Substitutions in a nanobody against a heterokaryon incompatibility domain protein

The target was a heterokaryon incompatibility domain-containing protein from Sordariomycetes.

Target sequence: MRLLNIESGTLEEFADETLVSYAILSHRWEDDEVLFQDIAQPTAHLKKGWQKVENFCRVAQKEGFRYVWIDTCCIDKSSSAELSEAINSMYRWYQNADTCFAYLNDCSYEAVR

Starting nanobody, numbered sequentially rather than by an antibody scheme: QVQLQESGGGLVQAGGSLRLSCAASGNIFGINIMGWYRQAPGKEREFVAGIYGGLTAYADSVKGRFTISRDNAKNTVYLQMNSLKPEDTAVYYCAAFDTVTREQYWGQGTQVTVSS

The predicted pose of the binder on its target:
């Protein structure tokens, strides 16, 4: 399972989702989402989806989280093995998150437990 | 609520083909993942194929033989099963996951039987 470190802005791998506290984003996909390959690029902030990611990280950080999971940027979709794992495991990853934040139309977030 | 309706199962000889369909209805706007699982008698339910934002993934046992596709206009997912083997005999379940509501949905299942 790969998580976004809020402080460093980098992706880090964890062997087991139960070993780390994380917040998870519930959102609808929109145009020009921030993807896995975008995270390390200096141009990530130019994507339309950047505001959603940045605001989610800020909200999660205020709640005391160091790590977040976002399906659009935390999965290497070019890896068939990783994509298969994610498709099969995503229900469990949503259930095991300490907090799920639902993205609302007005760029606000609601904690859903 | 989301309802999933499978169809297309049946009896087929080894080497044959079947196409399964799964129609999704209801509040489907958060459905980002759809897929197929199967359960043989006395075994655990196992992943077969999934589709996620237009990307596809397959279990190793079905790669090259099965193809998953989605018709967004009909909100229907298909599993084309070719070169069927007796070990493919199982109840096939359609599954969908709504990342907005965090709900997982299952169809009732359709029996696929492959005779030697």
């Amino acid at each position: 399972m790969r998580l976004l470190n809020i402080e460093s802005g980098t992706l880090e791998e964890f062997a087991d989702e139960t070993l780390v506290s994380y917040a998870i984003l519930s959102h609808r996909w929109e145009d020009d989402e921030v993807l896995f390959q975008d995270i390390a690029q200096p141009t990530a902030h130019l994507k339309k989806g950047w505001q959603k990611v940045e605001n989610f990280c800020r909200v999660a950080q205020k709640e005391g989280f160091r790590y977040v999971w976002i399906d659009t940027c935390c999965i290497d979709k070019s890896s068939s093995a990783e994509l298969s794992e994610a498709i099969n495991s995503m229900y469990r990853w949503y259930q095991n998150a300490d907090t799920c934040f639902a993205y609302l139309n007005d760029c606000s977030y609601e904690a859903v437990r | 609520q989301v309802q999933l309706q499978e169809s297309g199962g049946g009896l087929v000889q080894a080497g044959g083909s079947l196409r399964l369909s799964c129609a999704a209805s209801g509040n489907i706007f958060g459905i980002n993942i759809m897929g197929w699982y199967r359960q043989a008698p006395g075994k655990e339910r196992e992943f077969v194929a999934g589709i996620y934002g237009g990307l596809t993934a397959y279990a190793d046992s079905v790669k090259g033989r099965f193809t998953i596709s989605r018709d967004n206009a009909k909100n229907t997912v298909y599993l084309q099963m070719n070169s069927l083997k007796p070990e493919d005999t199982a109840v096939y379940y359609c599954a969908a996951f709504d990342t907005v509501t965090r709900e997982q949905y299952w169809g009732q299942g359709t029996q696929v039987t492959v005779s030697s």

All structures and effects on binding described here came from computational prediction, not from laboratory measurement.

The first mutant, R102K in the binder's CDR3, gave a predicted loss against the starting design. The arginine had rested against Y94 on a target helix, whereas the lysine mutant could not be placed on the target with confidence. Lysine keeps the positive charge but lacks arginine's flat guanidinium group, so it may have been a poorer partner for an aromatic ring. The starting design remained the incumbent.

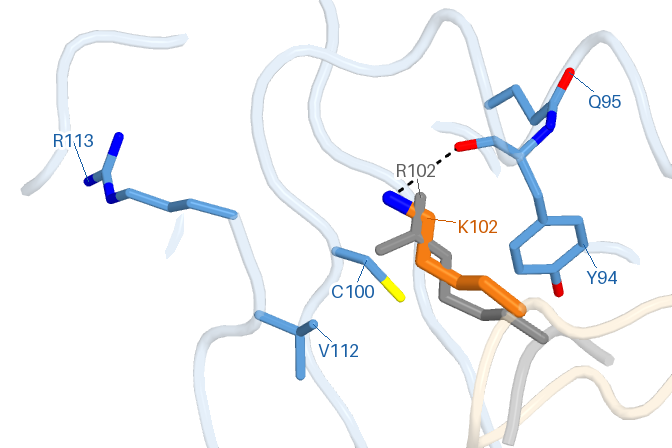
R102K near target Y94, Q95 and C100, with the old side chain in gray, the new one in orange and target residues in blue. Throughout, dashed lines are the polar contacts of just the one model drawn; the discussion ignores those that don't recur across predictions.

Q104G, further along CDR3, was about level with the incumbent by the score. The glutamine had touched target Y91, and glycine, having no side chain, made no consistent contact. That contact apparently contributed little, but removing it brought no advantage either, so Q104 stayed.

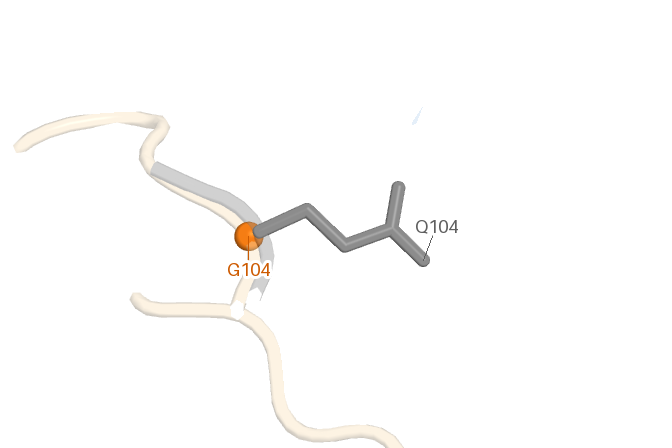
Q104G, with the old binder laid onto the new pose and no target residue close enough to be drawn.

For A57D in CDR2, the predicted effect was negative. The alanine had sat against L83 on a target helix, and with aspartate the model found no dependable pose. A plausible reason is that a carboxylate pressed against leucine gives up water without gaining a polar partner.

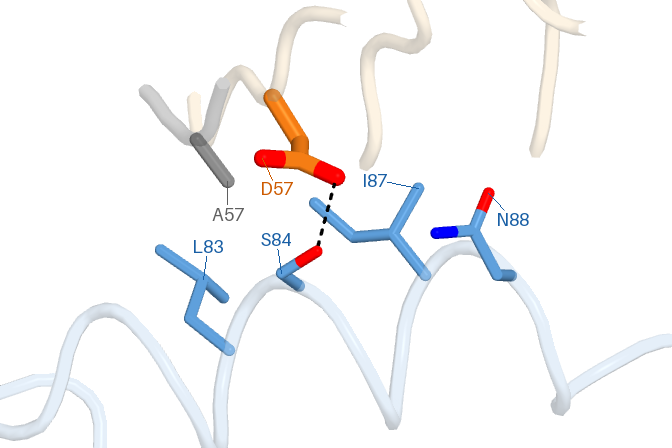
A57D beside target L83, S84, I87 and N88.

The CDR3 double mutant V100I/R102N was inferior by the score. V100 had only grazed target S26, while R102 had lain against target Y94. The mutant's placement was uncertain, so there were no trustworthy new contacts to compare. Either the extra bulk at 100 or the short polar amide at 102 could have been responsible.

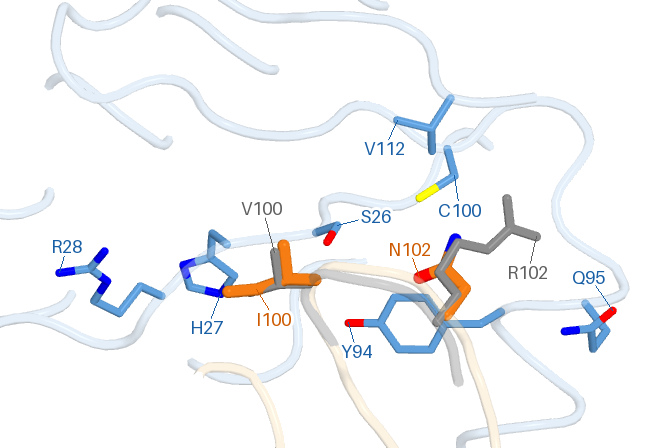
V100I/R102N with target S26, H27, R28 and Y94 among the residues drawn.

F29H/F97I, spanning CDR1 and CDR3, produced a predicted loss. Binder F29 had leaned on target R28 and made a backbone hydrogen bond to it, and binder F97 had covered target M90, Y91 and Y94. No reliable complex emerged for the mutant. Isoleucine is hydrophobic but lacks the broad face of a phenyl ring, which may have mattered on that patch, although the two substitutions could not be separated.

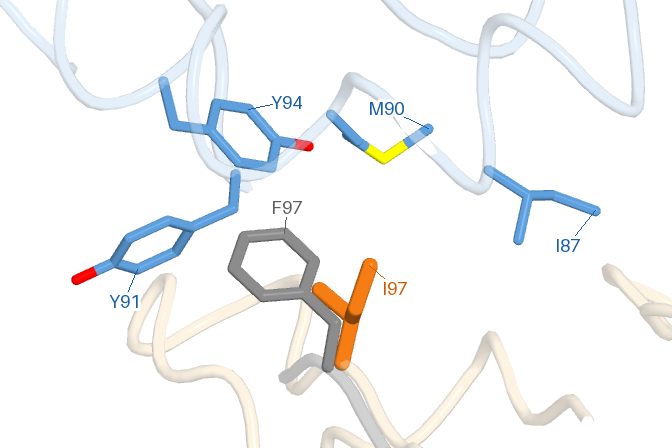
The F97I substitution facing target I87, M90, Y91 and Y94.

The predicted effect of F97E/T99L, both in CDR3, was negative. Before the change, F97 had its methionine and tyrosine partners, and T99 touched target Y94 and made a backbone hydrogen bond to target S26. Afterwards the pose was too uncertain to interpret. Putting a negative charge on a largely hydrophobic patch was a likely cost, but leucine at 99 may have contributed.

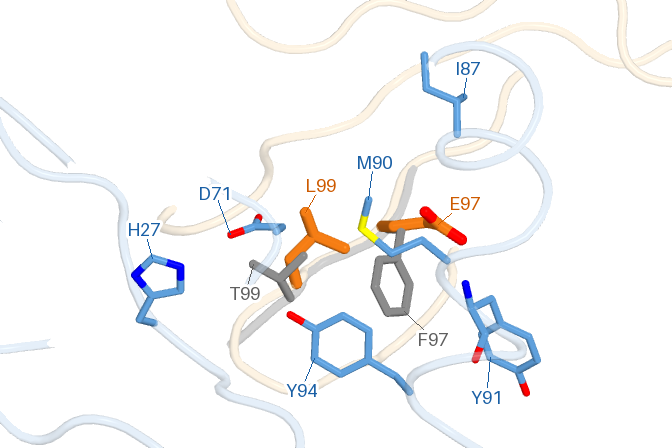
F97E/T99L laid onto the earlier design's pose, near target H27, D71, M90, Y91 and Y94.

By the score, A57V/Q104Y was inferior to the incumbent. It enlarged the CDR2 residue touching target L83 and the CDR3 residue touching target Y91, and the model did not settle on a binding arrangement. Both new side chains looked chemically reasonable for those neighbors, so crowding was a possibility, but there were no contacts to confirm it.

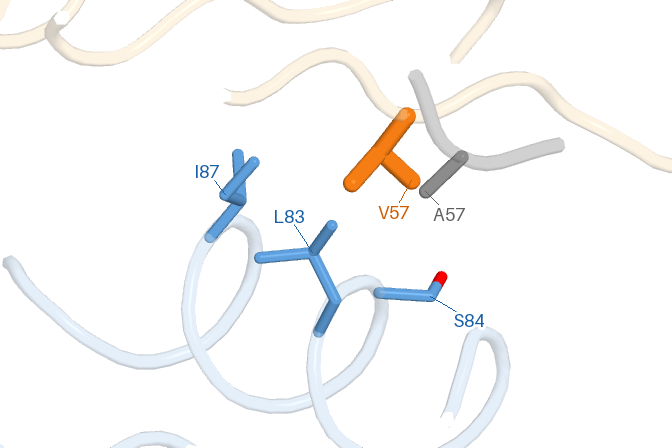
The A57V substitution next to target L83, S84 and I87.

R102V in CDR3 delivered a large predicted gain. Valine lay against target Y94 just as arginine had, and binder T99 actually lost its own packing against that tyrosine, so the contacts alone did not explain the size of the effect. A compact hydrophobic side chain may suit the ring better than a long, flexible, charged one, which would also fit the poor showing of lysine. This mutant became the incumbent.

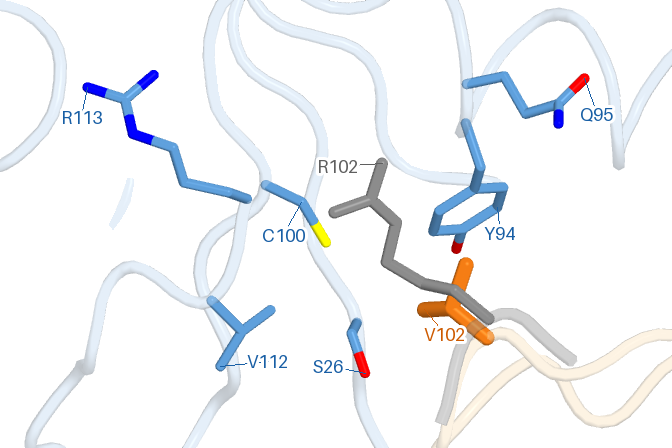
R102V with target Y94 and the surrounding S26, Q95, C100, V112 and R113.

Y52E in CDR2, made on that new background, brought a large predicted loss. The tyrosine had reached target W29, D71, I75 and K77 in the loops and L83, I87 and M90 on the helical surface, and it hydrogen bonded to D71. With glutamate, no convincing pose remained. The substitution removed a ring from mostly hydrophobic surroundings and probably brought a negative charge close to target D71.

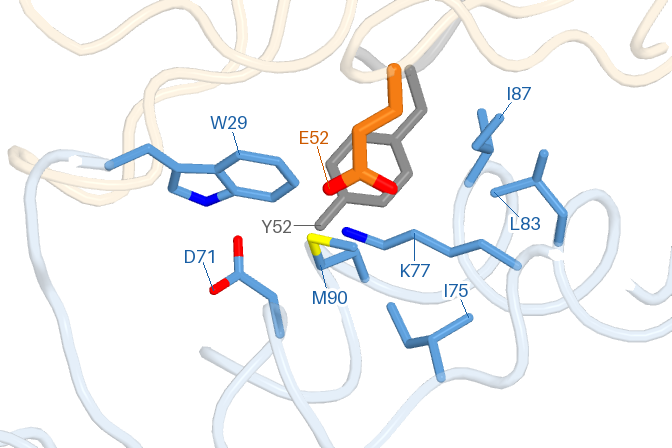
Y52E among target W29, D71, I75, K77, L83, I87 and M90.

With F97H in CDR3, the predicted effect was strongly negative. Histidine still met target M90, Y91 and Y94. Elsewhere, binder F29 picked up contact with target R28, but binder N32, Y52 and V100 lost theirs with target W29, K77 and R28, respectively. The smaller, more polar ring presumably matched the patch less well, even though its neighbors were unchanged.

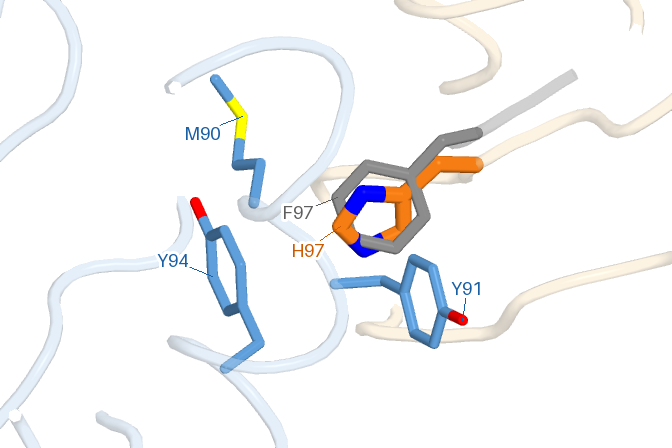
F97H against target M90, Y91 and Y94.

The CDR2 pair Y52W/T56S came out inferior by the score. Tryptophan touched the same target residues as tyrosine but made no hydrogen bond to D71. Serine at 56 brushed target L83 and I87, where threonine had brushed only L83. Binder N32 also came away from target W29, and binder V100 from target R28. The missing tyrosine hydroxyl was a reasonable suspect, though it was not tested in isolation.

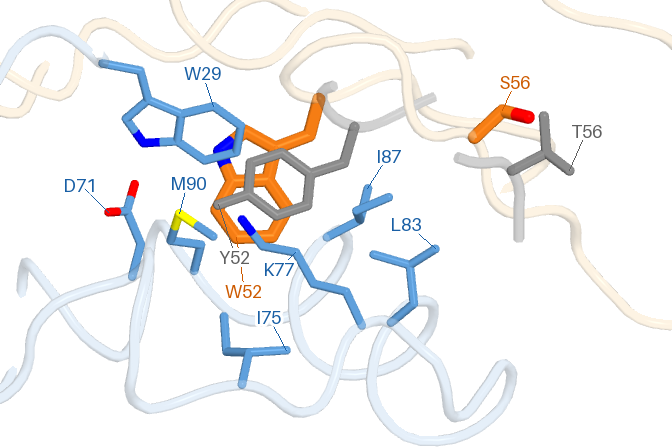
Y52W/T56S with target W29, D71, I75, K77, L83, I87 and M90.

T56A/T99H, in CDR2 and CDR3, was superior by the score. Position 56 stayed only marginally in touch with target L83. T99 had by this point been making just glancing contacts, whereas H99 lay against target H27, W29 and Y94. It also formed a backbone hydrogen bond to target S26 and hydrogen bonded to the backbone of target H27 and to target D71. An imidazole can both stack and hydrogen bond, which seemed well suited to this mixed aromatic and polar site. The contacts pointed toward H99, but the gain belonged to the pair, and both were carried into the new incumbent.

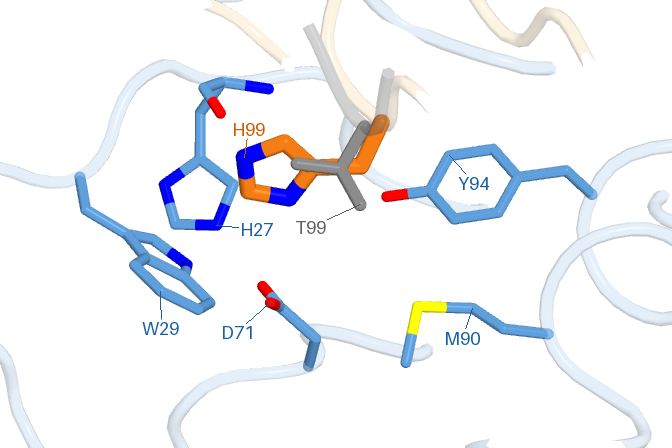
The T99H substitution among target H27, W29, D71, M90 and Y94.

A57M/V102T, in CDR2 and CDR3, resulted in a large predicted loss. Methionine extended the alanine's contacts with target L83 and S84 to include S80 and I87, and threonine kept the contact with target Y94. Binder L55 gained target L83, but binder Y52 no longer packed against target D71, nor H99 against target Y94. The longer residue at 57 may have shifted CDR2, or the hydroxyl at 102 may have weakened a hydrophobic contact. Touching more of the target did not improve the prediction.

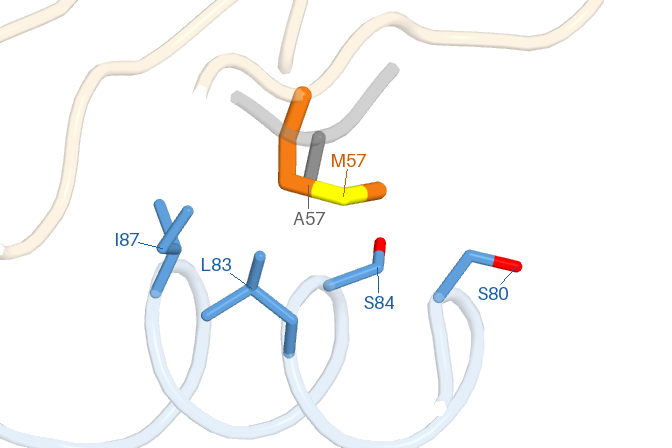
The A57M substitution alongside target S80, L83, S84 and I87.

F97W in CDR3 was far inferior to the incumbent by the score. The indole met target M90, Y91 and Y94, as the phenyl ring had, while binder L55 gained contact with target L83 and binder Y52 lost its packing against target D71. Those changes in another loop suggested that the larger ring altered how the nanobody sat. Together with F97H, this implied that being aromatic was not sufficient at 97.

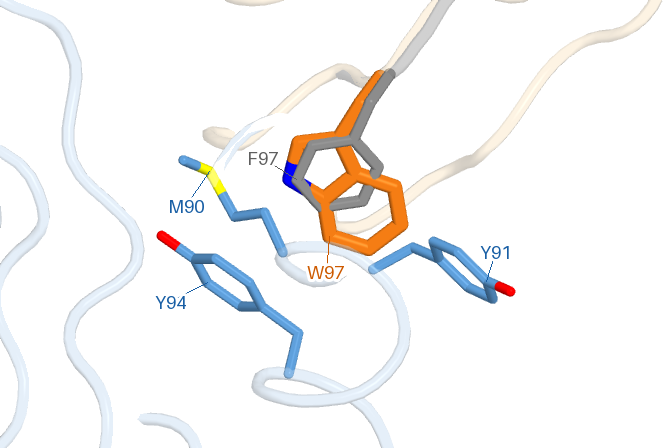
F97W against target M90, Y91 and Y94.

F29S/G53D, in CDR1 and CDR2, yielded a predicted gain. Binder F29 no longer had any stable contact in the incumbent, but serine hydrogen bonded to target R28 through both backbone and side chain. Binder G53 had scarcely reached target W29, whereas aspartate lay against it and formed a salt bridge with target K77. Binder H99 lost its contact with target Y94. Each new residue offered a polar partner to a basic side chain in the target's loops, so either or both could have helped. The pair joined the incumbent.

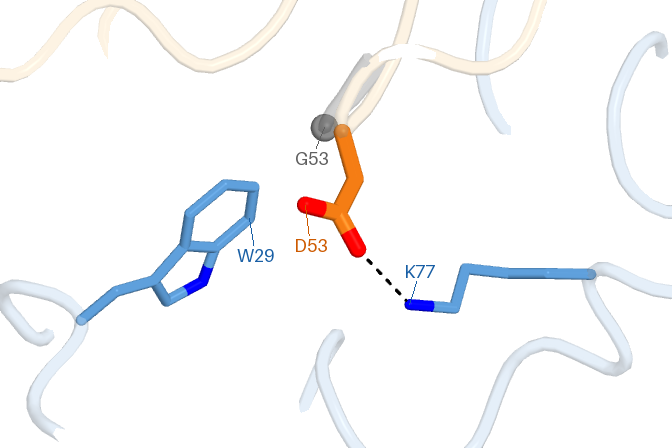
The G53D substitution beside target W29 and K77.

The predicted effect of I51R/Y52S in CDR2 was strongly negative. I51 had been at the fringe of target I87, while Y52 had supplied its broad contact surface and the hydrogen bond to target D71. The mutant could not be positioned reliably. Serine has a hydroxyl but neither the reach nor the ring of tyrosine, and arginine at 51 may separately have disturbed the nanobody's own packing.

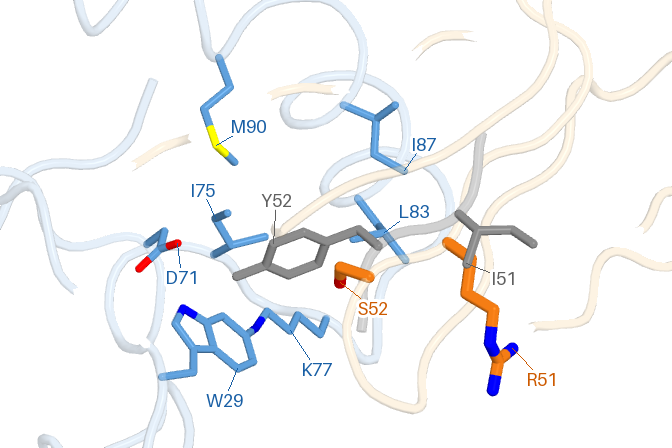
I51R/Y52S near target W29, D71, I75, K77, L83, I87 and M90.

V100R in CDR3 led to a large predicted loss. Valine had rested on target R28 and made a backbone hydrogen bond to target S26, whereas arginine only skimmed S26. Binder S29 lost its hydrogen bonds to target R28, and binder N32 its contact with target W29. Binder H99 gained a hydrogen bond to target S26 and regained target Y94, evidently without compensating. A long, positive side chain next to target R28 may have caused both crowding and repulsion.

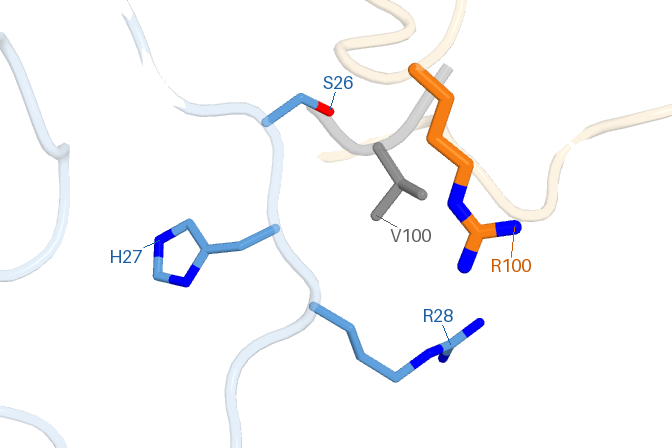
V100R next to target S26, H27 and R28.

By the score, F97R in CDR3 was far inferior. Arginine still reached target M90, Y91 and Y94, but binder S29 lost its hydrogen bonds to target R28, and binder Y52 came away from target L83. Arginine can lie against aromatic rings, yet here a flexible charged group seemed a poor replacement for a rigid nonpolar one.

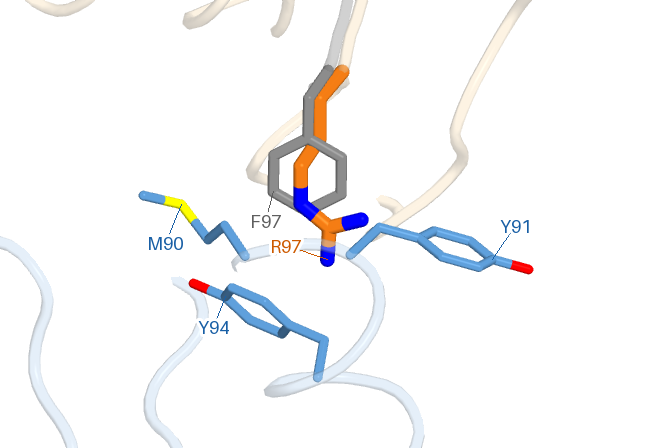
F97R against target M90, Y91 and Y94.

Y52W/L55I in CDR2 gave a large predicted loss. Tryptophan again kept the tyrosine's neighbors without its hydrogen bond to target D71. Isoleucine retained the leucine's contact with target K77 and added L83. Meanwhile binder N32 and D53 both lost contact with target W29, and binder H99 lost its hydrogen bond to the backbone of target H27. Both Y52W mutants thus lacked the same bond from position 52 and scored lower, which hinted at a need for tyrosine, although each carried a second substitution.

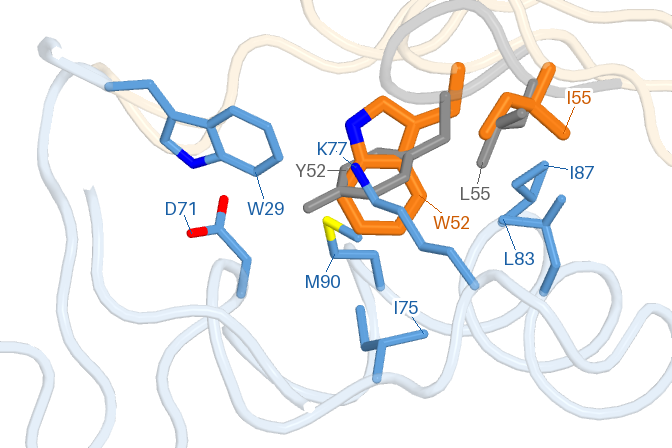
Y52W/L55I with target W29, D71, I75, K77, L83, I87 and M90.

The best design overall was F29S/G53D/T56A/T99H/R102V. It was far superior to the starting nanobody by the score, and its interface was predicted with confidence.

Final sequence: QVQLQESGGGLVQAGGSLRLSCAASGNISGINIMGWYRQAPGKEREFVAGIYDGLAAYADSVKGRFTISRDNAKNTVYLQMNSLKPEDTAVYYCAAFDHVTVEQYWGQGTQVTVSS

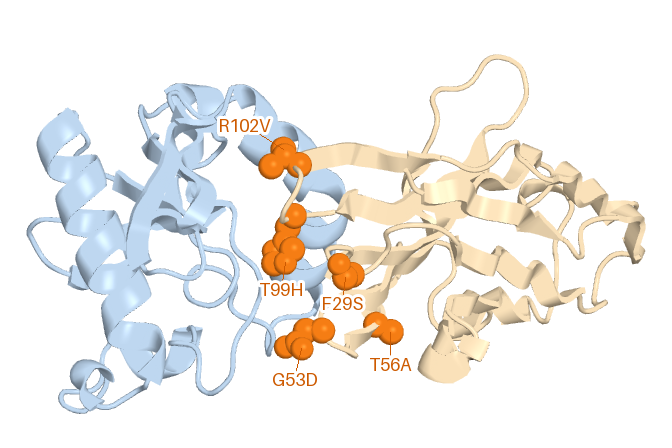
The whole final complex, with the target in pale blue, the binder in pale orange and the side chains that differ from the start as orange spheres.

On the target's helical surface, the predictions favored well-fitted aromatic and hydrophobic side chains. Binder position 52 did best as tyrosine, spanning the loop and helix residues while hydrogen bonding to target D71. Position 97 did best as phenylalanine over target M90, Y91 and Y94, and position 102 as a compact, nonpolar valine against target Y94. Alanine at 57, beside target L83 and S84, was not bettered by any mutant with a larger residue there. Binder I33, Y37 and F47 also met the target around I87, N88 and M90 but were never varied, while Q104 appeared dispensable.

Along the target's loops, the predictions favored specific polar partners: histidine at binder 99 for target S26, H27 and D71, serine at binder 29 for target R28, and aspartate at binder 53 for target K77. Each arrived with another substitution, so their individual worth remained uncertain. Binder N32, also untested, hydrogen bonded to target D71, and valine at binder 100 was preferred to arginine beside target R28.

The predictions disfavored charge at binder positions 52, 57 and 97, positive charge at 100 and 102, and exchanging the aromatic residues at 52 or 97 for other rings. Keeping or extending a residue's contacts was not enough, since several mutants did so while contacts elsewhere fell away and predicted binding declined.